Client: The target is a helix-turn-helix domain-containing protein from Clostridium: MRILNIVENARKRLKLTQKNLAIKCRTRQSYISEIENYKRIPSKRLLLKLSKNLDLCPILIMQECLCRDCKIKEGCGIGKIIAKK

The starting minibinder is: SEWAKLLSPEQAKRFKKYSNDIQSYFNRIEKVTGDKSLVRMYRRNIRSNARKIIEILKDFTHEQKVEIAFLKMKDFREQRKAELEEKKEEAAQ

Structure prediction before any mutation:
Amino acid sequence: MRILNIVENARKRLKLTQKNLAIKCRTRQSYISEIENYKRIPSKRLLLKLSKNLDLCPILIMQECLCRDCKIKEGCGIGKIIAKK
Amino acid sequence: SEWAKLLSPEQAKRFKKYSNDIQSYFNRIEKVTGDKSLVRMYRRNIRSNARKIIEILKDFTHEQKVEIAFLKMKDFREQRKAELEEKKEEAAQ
């Protein structure tokens, strides 16, 4: 099983598409995709909306997003831990 | 650091330690090829430190956590910028 980043893991646990999450966060689907693929860091406003809609700690979302320079091919598992609460 | 002002000195010290440990284990996983047992151990340690961060911040609002996250990001970017400048100066010598 591929280990997903924290945003993708929580989104899929809630059975939301990227489009559904983008609508809830009042943003574009492409921005959600870029965050999940470590290509873009969420703005402060989007981070707050992601945190609230996914029930996630924004600090851990941001720390995983900083890993876009990280070469971990299978992920680190942090998203799985955060999804459990 | 400005992000530390939102935390007690003890909380800030623990937060910094756990965040640095998470990054250290990420870096170790990057260097390991094919050793599934070692990667599992590093992931377990990452999860342990993440839980500790969640506990430190359990009583903070989402907005407070977002503010802390962005101030920590600012510090990370400044440190990385300084490291890159040092490497450029060393290469120019």
């Amino acid at each position: 099983m591929r280990i997903l980043n924290i945003v993708e893991n929580a989104r899929k646990r809630l059975k939301l598409t990227q489009k559904n999450l983008a609508i809830k966060c009042r943003t574009r689907q492409s921005y959600i995709s870029e965050i999940e693929n470590y290509k873009r860091i969420p703005s402060k406003r989007l981070l707050l909306k992601l945190s609230k809609n996914l029930d996630l700690c924004p600090i851990l979302i941001m720390q995983e997003c900083l890993c876009r320079d990280c070469k971990i091919k299978e992920g680190c598992g942090i998203g799985k831990i955060i999804a459990k609460k | 650091s400005e992000w530390a002002k939102l935390l007690s000195p003890e909380q800030a010290k623990r937060f910094k330690k756990y965040s640095n440990d998470i990054q250290s284990y990420f870096n170790r996983i990057e260097k390991v090829t094919g050793d599934k047992s070692l990667v599992r151990m590093y992931r377990r340690n990452i999860r342990s430190n993440a839980r500790k961060i969640i506990e430190i911040l359990k009583d903070f609002t989402h907005e407070q956590k977002v503010e802390i996250a962005f101030l920590k990001m600012k510090d990370f970017r400044e440190q990385r910028k300084a490291e890159l400048e040092e490497k450029k100066e060393e290469a120019a010598q």

Consultant: All structures here are models, and the effects on binding are computed estimates that no experiment has tested.

Client: The first round pairs p.Val66Tyr with p.Phe70Gln in binder helix 4. Both original residues contact target Lys44 and Leu47; Val66 also meets Leu48 and Pro58, and Phe70 meets Ser43 and Met62. Good idea or bad idea for binding?

Consultant: Bad idea; predicted binding drops, and the model finds no reliable pose. Tyrosine may crowd this largely nonpolar patch, or glutamine may be too polar for it, but their effects can't be separated.

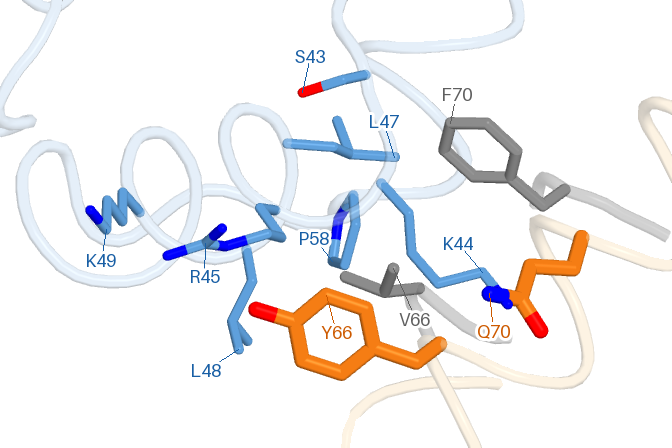
Edits p.Val66Tyr and p.Phe70Gln on the earlier pose near target Lys44, Leu47 and Leu48, with old side chains gray, new ones orange and target residues blue. Each close-up shows one of several predicted models, with close polar atoms joined by dashes; only those that persist from model to model count as bonds in the text.

Client: Binder Ile68, in helix 4, rests against target Ile59. Is p.Ile68Trp tighter or looser than the best design so far?

Consultant: Looser, by prediction, with uncertain placement. Tryptophan is also hydrophobic, so its bulk and flat shape are the likelier problem.

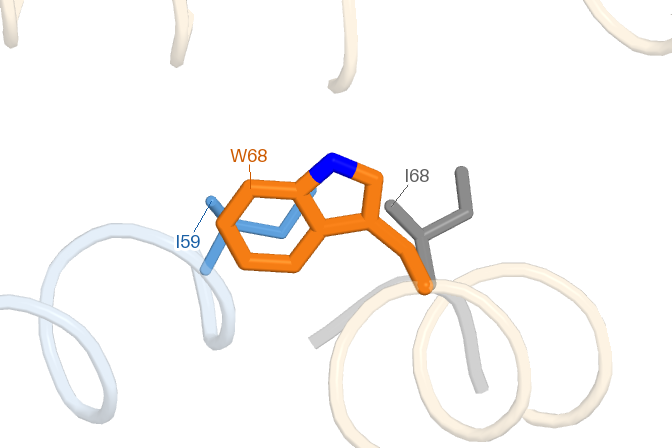
Edit p.Ile68Trp on the earlier pose, beside target Ile59.

Client: Next door, binder Ala69 touches target Ile59 and Met62. Can I order p.Ala69Gly without worrying about losing binding?

Consultant: No, binding is predicted to drop. There is no trustworthy pose, but glycine removes the methyl group that makes those contacts and tends to loosen helices. Either could matter.

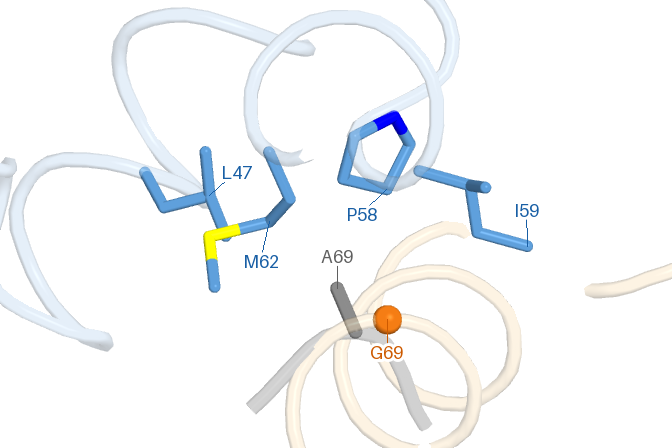
Edit p.Ala69Gly near target Pro58, Ile59 and Met62.

Client: Would p.Glu67Asp with p.Ala69Thr make a stronger or weaker candidate? In helix 4, Glu67 forms a salt bridge with target Lys44, and Ala69 has the contacts just mentioned.

Consultant: Weaker, the prediction suggests, and the binding mode is unresolved. Aspartate keeps the charge but shortens its reach, while threonine brings branching and a hydroxyl to a nonpolar spot. Either may be responsible.

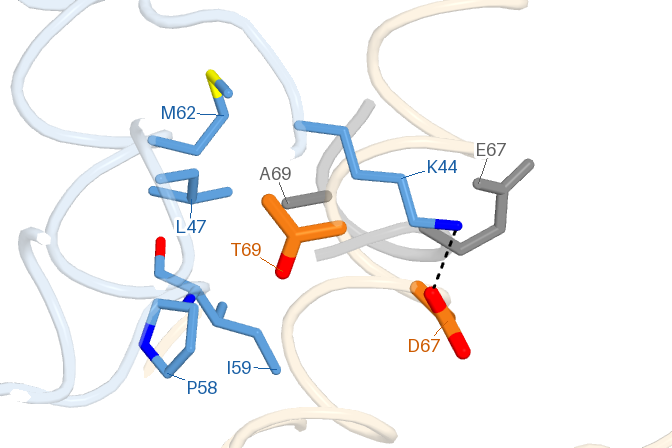
Edits p.Glu67Asp and p.Ala69Thr near target Lys44, Ile59 and Met62.

Client: Back to binder Phe70, which lies against target Ser43, Lys44, Leu47 and Met62. Is p.Phe70Val a good or bad idea?

Consultant: Neither, really. Predicted binding holds about steady, though without a dependable pose. A smaller hydrophobic residue may suffice here. Phe70 stays, and the starting sequence remains the best design so far.

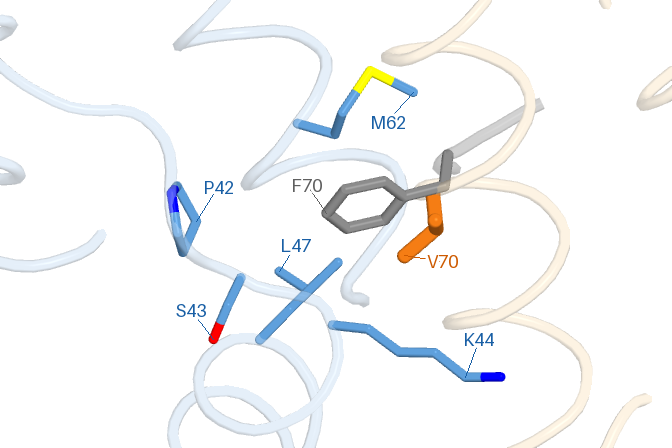
Edit p.Phe70Val near target Ser43, Lys44, Leu47 and Met62.

Client: Binder Lys65, in helix 4, leans on target Pro58. Does p.Lys65Glu bind more tightly or more loosely?

Consultant: More loosely, according to the model, which can't settle on a pose. Lysine's long, flexible hydrocarbon stem may cover the proline better than glutamate can. The charge reversal could contribute too.

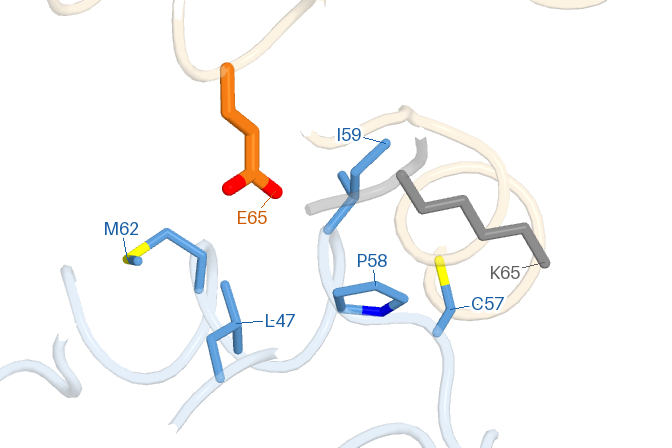
Edit p.Lys65Glu on the earlier pose, near target Pro58 and Ile59.

Client: Leu57, in binder helix 3, contacts target Ile59. Can I safely order p.Leu57Pro?

Consultant: No, expect weaker binding; the modeled docking is unreliable. Proline lacks leucine's reach and the backbone NH that helices use for hydrogen bonding, so it may disturb both contact and fold.

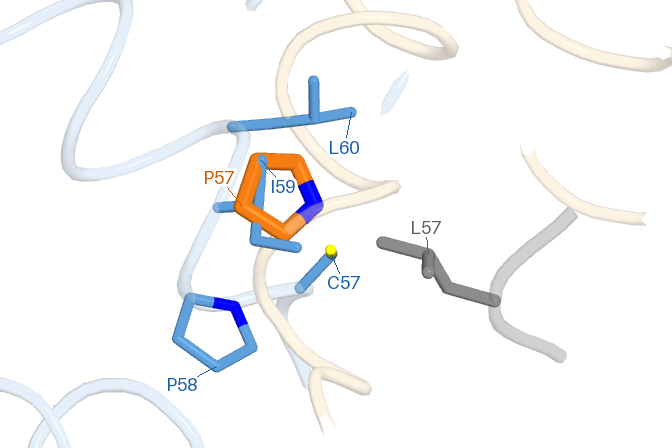
Edit p.Leu57Pro on the earlier pose, near target Ile59 and Leu60.

Client: What about p.Lys65Tyr, again replacing the lysine against target Pro58? Stronger or weaker?

Consultant: Weaker in the prediction, with no clear placement. Aromatic rings often stack well on proline, but both tyrosine and glutamate fall short here. That suggests lysine's slender shape or positive charge matters.

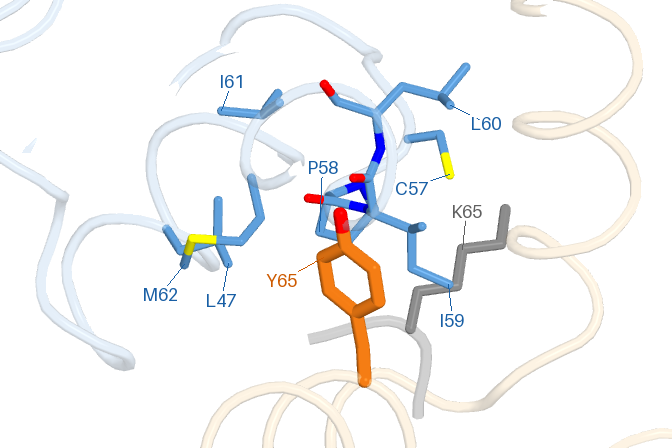
Edit p.Lys65Tyr on the earlier pose, near target Cys57, Pro58 and Ile59.

Client: This round combines p.Glu63Ser and p.Ile68Thr in helix 4. Glu63 touches target Leu48 and forms a salt bridge with Lys52, while Ile68 meets target Ile59. Good idea or bad?

Consultant: Bad; computed binding falls, and the pose is in doubt. Serine can't form that salt bridge, and threonine offers less hydrophobic surface than isoleucine. Either loss could explain it.

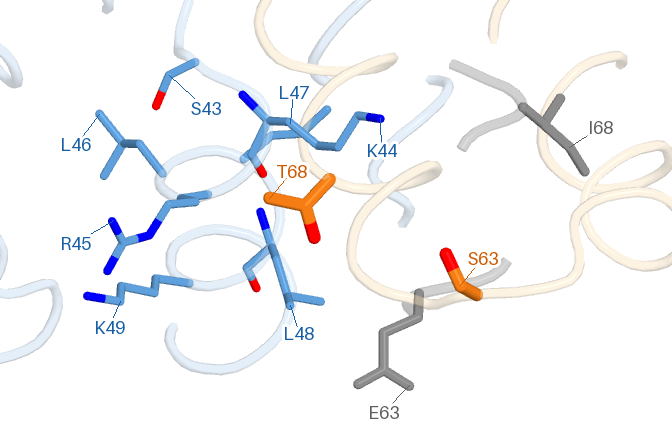
Edits p.Glu63Ser and p.Ile68Thr on the earlier pose, with target Lys44, Leu47 and Leu48.

Client: Is p.Val66Arg with p.Ala69Leu tighter or looser? Binder Val66 sits among target Lys44, Leu47, Leu48 and Pro58, and Ala69 against Ile59 and Met62.

Consultant: Looser is the prediction, again without a credible pose. Both side chains grow where room may be scarce, and arginine would bring positive charge near target Lys44. Neither edit can be blamed alone.

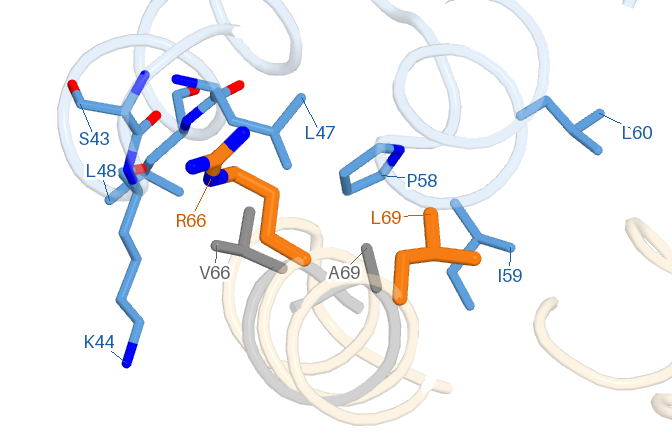
Edits p.Val66Arg and p.Ala69Leu on the earlier pose, near target Lys44, Leu47, Pro58 and Ile59.

Client: Can I order p.Glu30Lys with p.Ala50Asn without losing binding? Glu30, in binder helix 2, contacts target Lys71. Ala50, in helix 3, only grazes target Leu60.

Consultant: Yes, predicted binding improves, making this the best design so far, and both edits carry forward. The binder shifts, with Lys30 meeting Cys70 in a target loop and Asn50 settling against Leu60. Hydrogen bonds from binder Ser19 to target Gln63 and binder Arg43 to the target Gly75 backbone disappear. The fuller contact at Leu60 may help compensate, though neither edit is isolated.

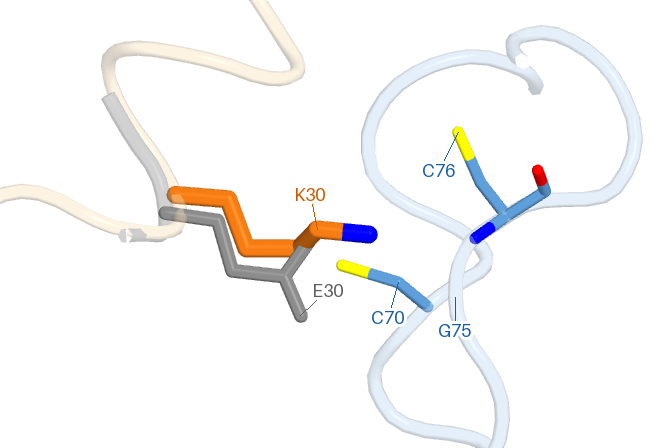
Edit p.Glu30Lys, with the old binder laid onto the new pose, near target Cys70, Gly75 and Cys76.

Client: On that background, would p.Lys65Tyr with p.Leu84Tyr be stronger or weaker? In helix 4, Lys65 contacts target Pro58, while Leu84 has no consistent target contact.

Consultant: Much weaker, the model says, and it can't place the binder with confidence. This fits the earlier result for Tyr65 alone, but the background differs, so Tyr84's share is unknown.

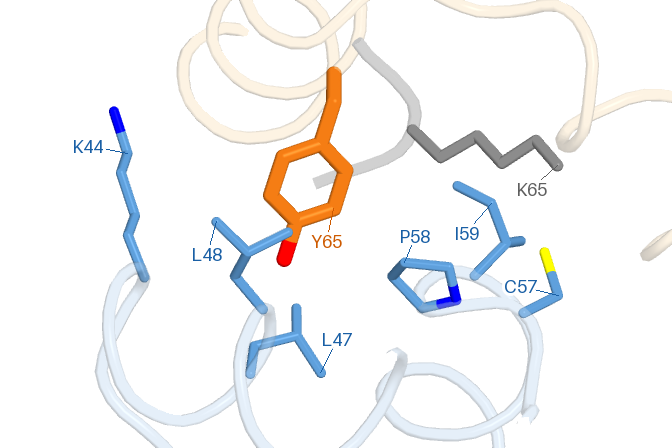
Edit p.Lys65Tyr on the earlier pose, near target Leu47, Pro58 and Ile59.

Client: How about p.Lys72Arg with p.Met73Tyr, both in helix 4? Lys72 makes no lasting target contact, and Met73 touches target Ile41, Met62 and Leu66. Good idea or bad?

Consultant: Good idea; predicted affinity rises, and both edits join the best design so far. The pose moves, and Arg72 hydrogen-bonds to target Gln63. Tyr73 keeps methionine's partners and also reaches target Ile78. Arginine's additional hydrogen-bond donors and tyrosine's broad ring plausibly suit these polar and hydrophobic neighbors, respectively, but the gain belongs to the pair.

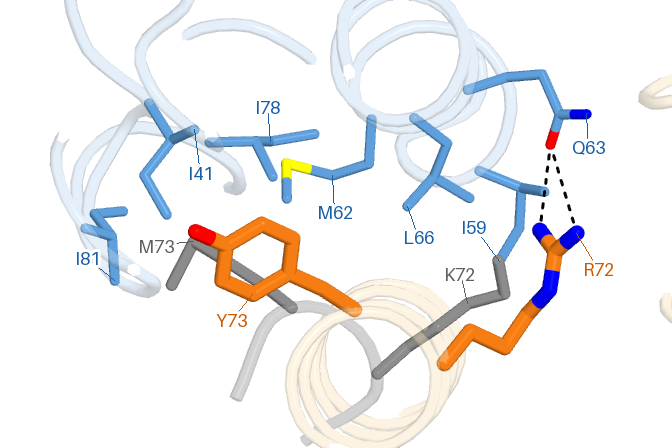
Edits p.Lys72Arg and p.Met73Tyr near target Ile41, Met62, Gln63, Leu66 and Ile78.

Client: Binder Gln79, further along helix 4, has no stable contact with the target. Is p.Gln79Lys tighter or looser?

Consultant: Neither; computed affinity roughly matches the best design so far, so Gln79 stays. Lys79 doesn't engage the target either, which probably explains the tolerance. Contacts appear elsewhere without a clear benefit: binder Phe26, Arg47 and Tyr73 meet target Gln63, Ile81 and Cys65, respectively.

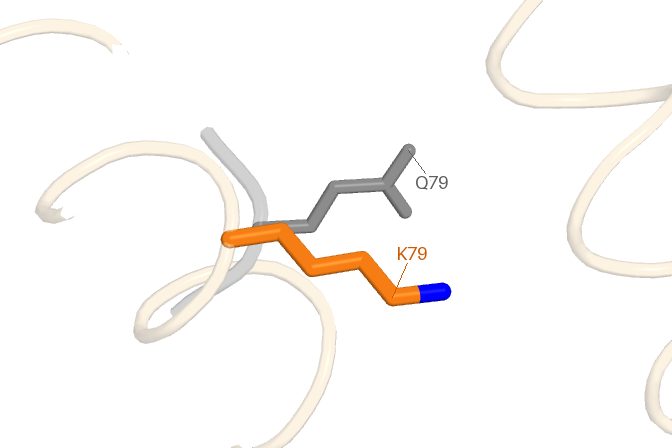
Edit p.Gln79Lys, with no target residue close enough to draw.

Client: Binder Phe76, in helix 4, lies against target Leu66 and Asp69. Can I order p.Phe76Ile without worrying?

Consultant: Yes, binding should improve by prediction, and the edit enters the best design so far. Ile76 keeps the Leu66 contact and loses the one with Asp69, while binder Arg80 gains a hydrogen bond to the target Leu66 backbone. The smaller hydrophobic side chain may let the helix seat more snugly.

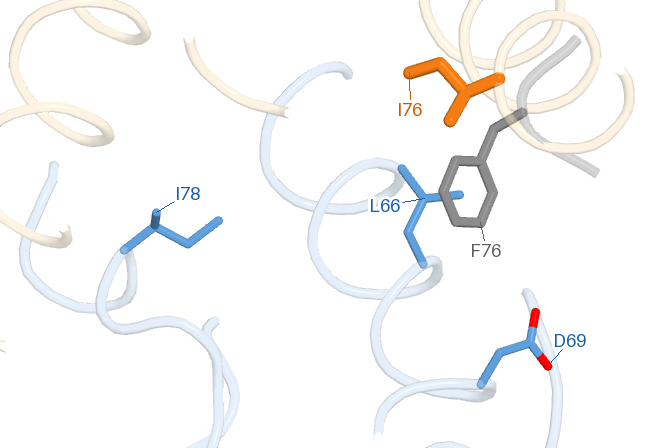
Edit p.Phe76Ile near target Leu66, Asp69 and Ile78.

Client: Gln23, in binder helix 2, just brushes target Leu66. Would p.Gln23His be a stronger or weaker candidate?

Consultant: Far weaker, the prediction indicates. Yet His23 touches target Cys70 and Cys76 and hydrogen-bonds to the Ile72 backbone, and binder His62 gains contact with target Ser51. The pose shifts, however, and binder Ile76 leaves target Leu66. Engaging the loop may come at the expense of helix 4's fit.

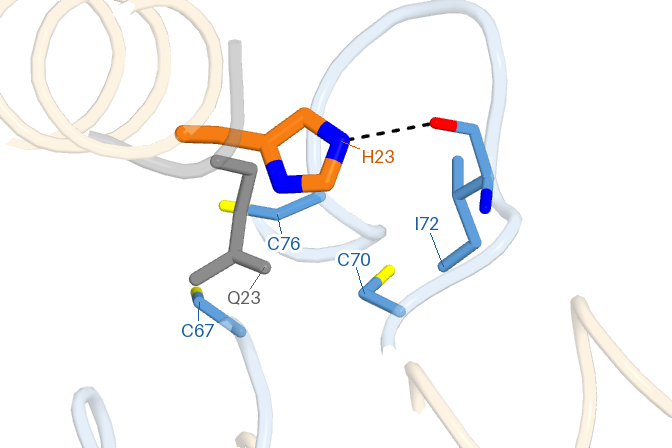
Edit p.Gln23His, with the old binder laid onto the new pose, near target Cys70, Ile72 and Cys76.

Client: And p.Lys16Gln together with p.Gln23His, both in helix 2? Lys16 has no regular target partner, and Gln23 skims target Leu66. Good idea or bad?

Consultant: Bad idea; predicted binding drops, though less sharply than with His23 alone. In a shifted pose, Gln16 meets target Gly79 and Lys80. His23 touches target Cys67, Cys70, Cys76 and Ile78 and again bonds to the Ile72 backbone. Binder Trp3 and Phe15 reach target Ile81, and binder Ser19 forms a backbone hydrogen bond with target Gln63. These additions may soften the loss, but Ile76 again comes off target Leu66, a plausible shared cause.

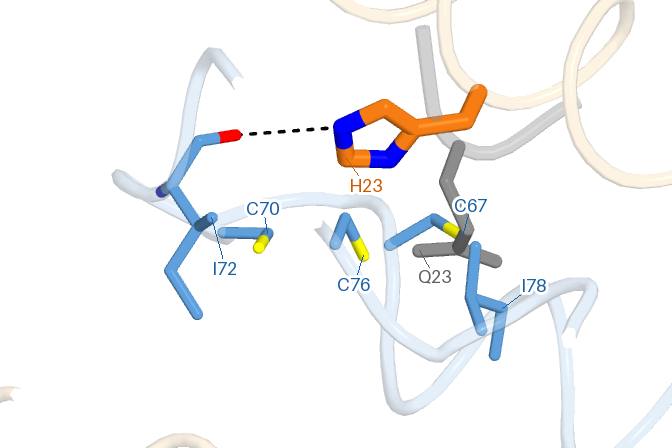
Edit p.Gln23His, with the old binder laid onto the new pose, near target Cys67, Cys70, Ile72, Cys76 and Ile78.

Client: Which design is best overall?

Consultant: The one carrying p.Glu30Lys, p.Ala50Asn, p.Lys72Arg, p.Met73Tyr and p.Phe76Ile. Its predicted binding is far better than the starting design's, and its interface is modeled with confidence: SEWAKLLSPEQAKRFKKYSNDIQSYFNRIKKVTGDKSLVRMYRRNIRSNNRKIIEILKDFTHEQKVEIAFLRYKDIREQRKAELEEKKEEAAQ

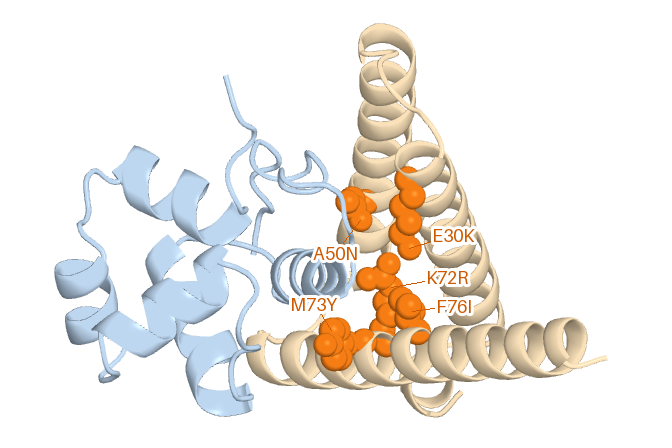
The final complex, with the target pale blue, the binder pale orange and side chains that differ from the start as orange spheres.

Client: So what does this target want from a binder?

Consultant: The predictions favor hydrophobic coverage of target Leu47, Leu48, Pro58, Ile59, Met62 and Leu66, mostly from binder helix 4. On the binder, that means compact Val66 and Ala69, aliphatic Leu57, Ile68 and Ile76, and flexible Lys65. Position 70 seems to accept phenylalanine or valine, while position 73 accommodates tyrosine.

Polar partners surround that patch in the final model. Binder Asn50 and Arg72 hydrogen-bond to target Gln63, His62 to target Ser51, and Arg80 to the target Leu66 backbone. Binder Glu67 and Arg77 form salt bridges with target Lys44 and Asp69, respectively. Binder Phe26, Ile29 and Lys30 cover the loop around target Cys70, Ile72 and Cys76.

Among binder edits, the predictions disfavor proline at 57, glutamate or tyrosine at 65, tryptophan at 68, glycine at 69 and histidine at 23. Paired edits also argue, less directly, against enlarging 66 or 69 and shortening the glutamates at 63 or 67. They favor preserving helix 4's fit against target Leu66 over adding loop contacts that disturb it.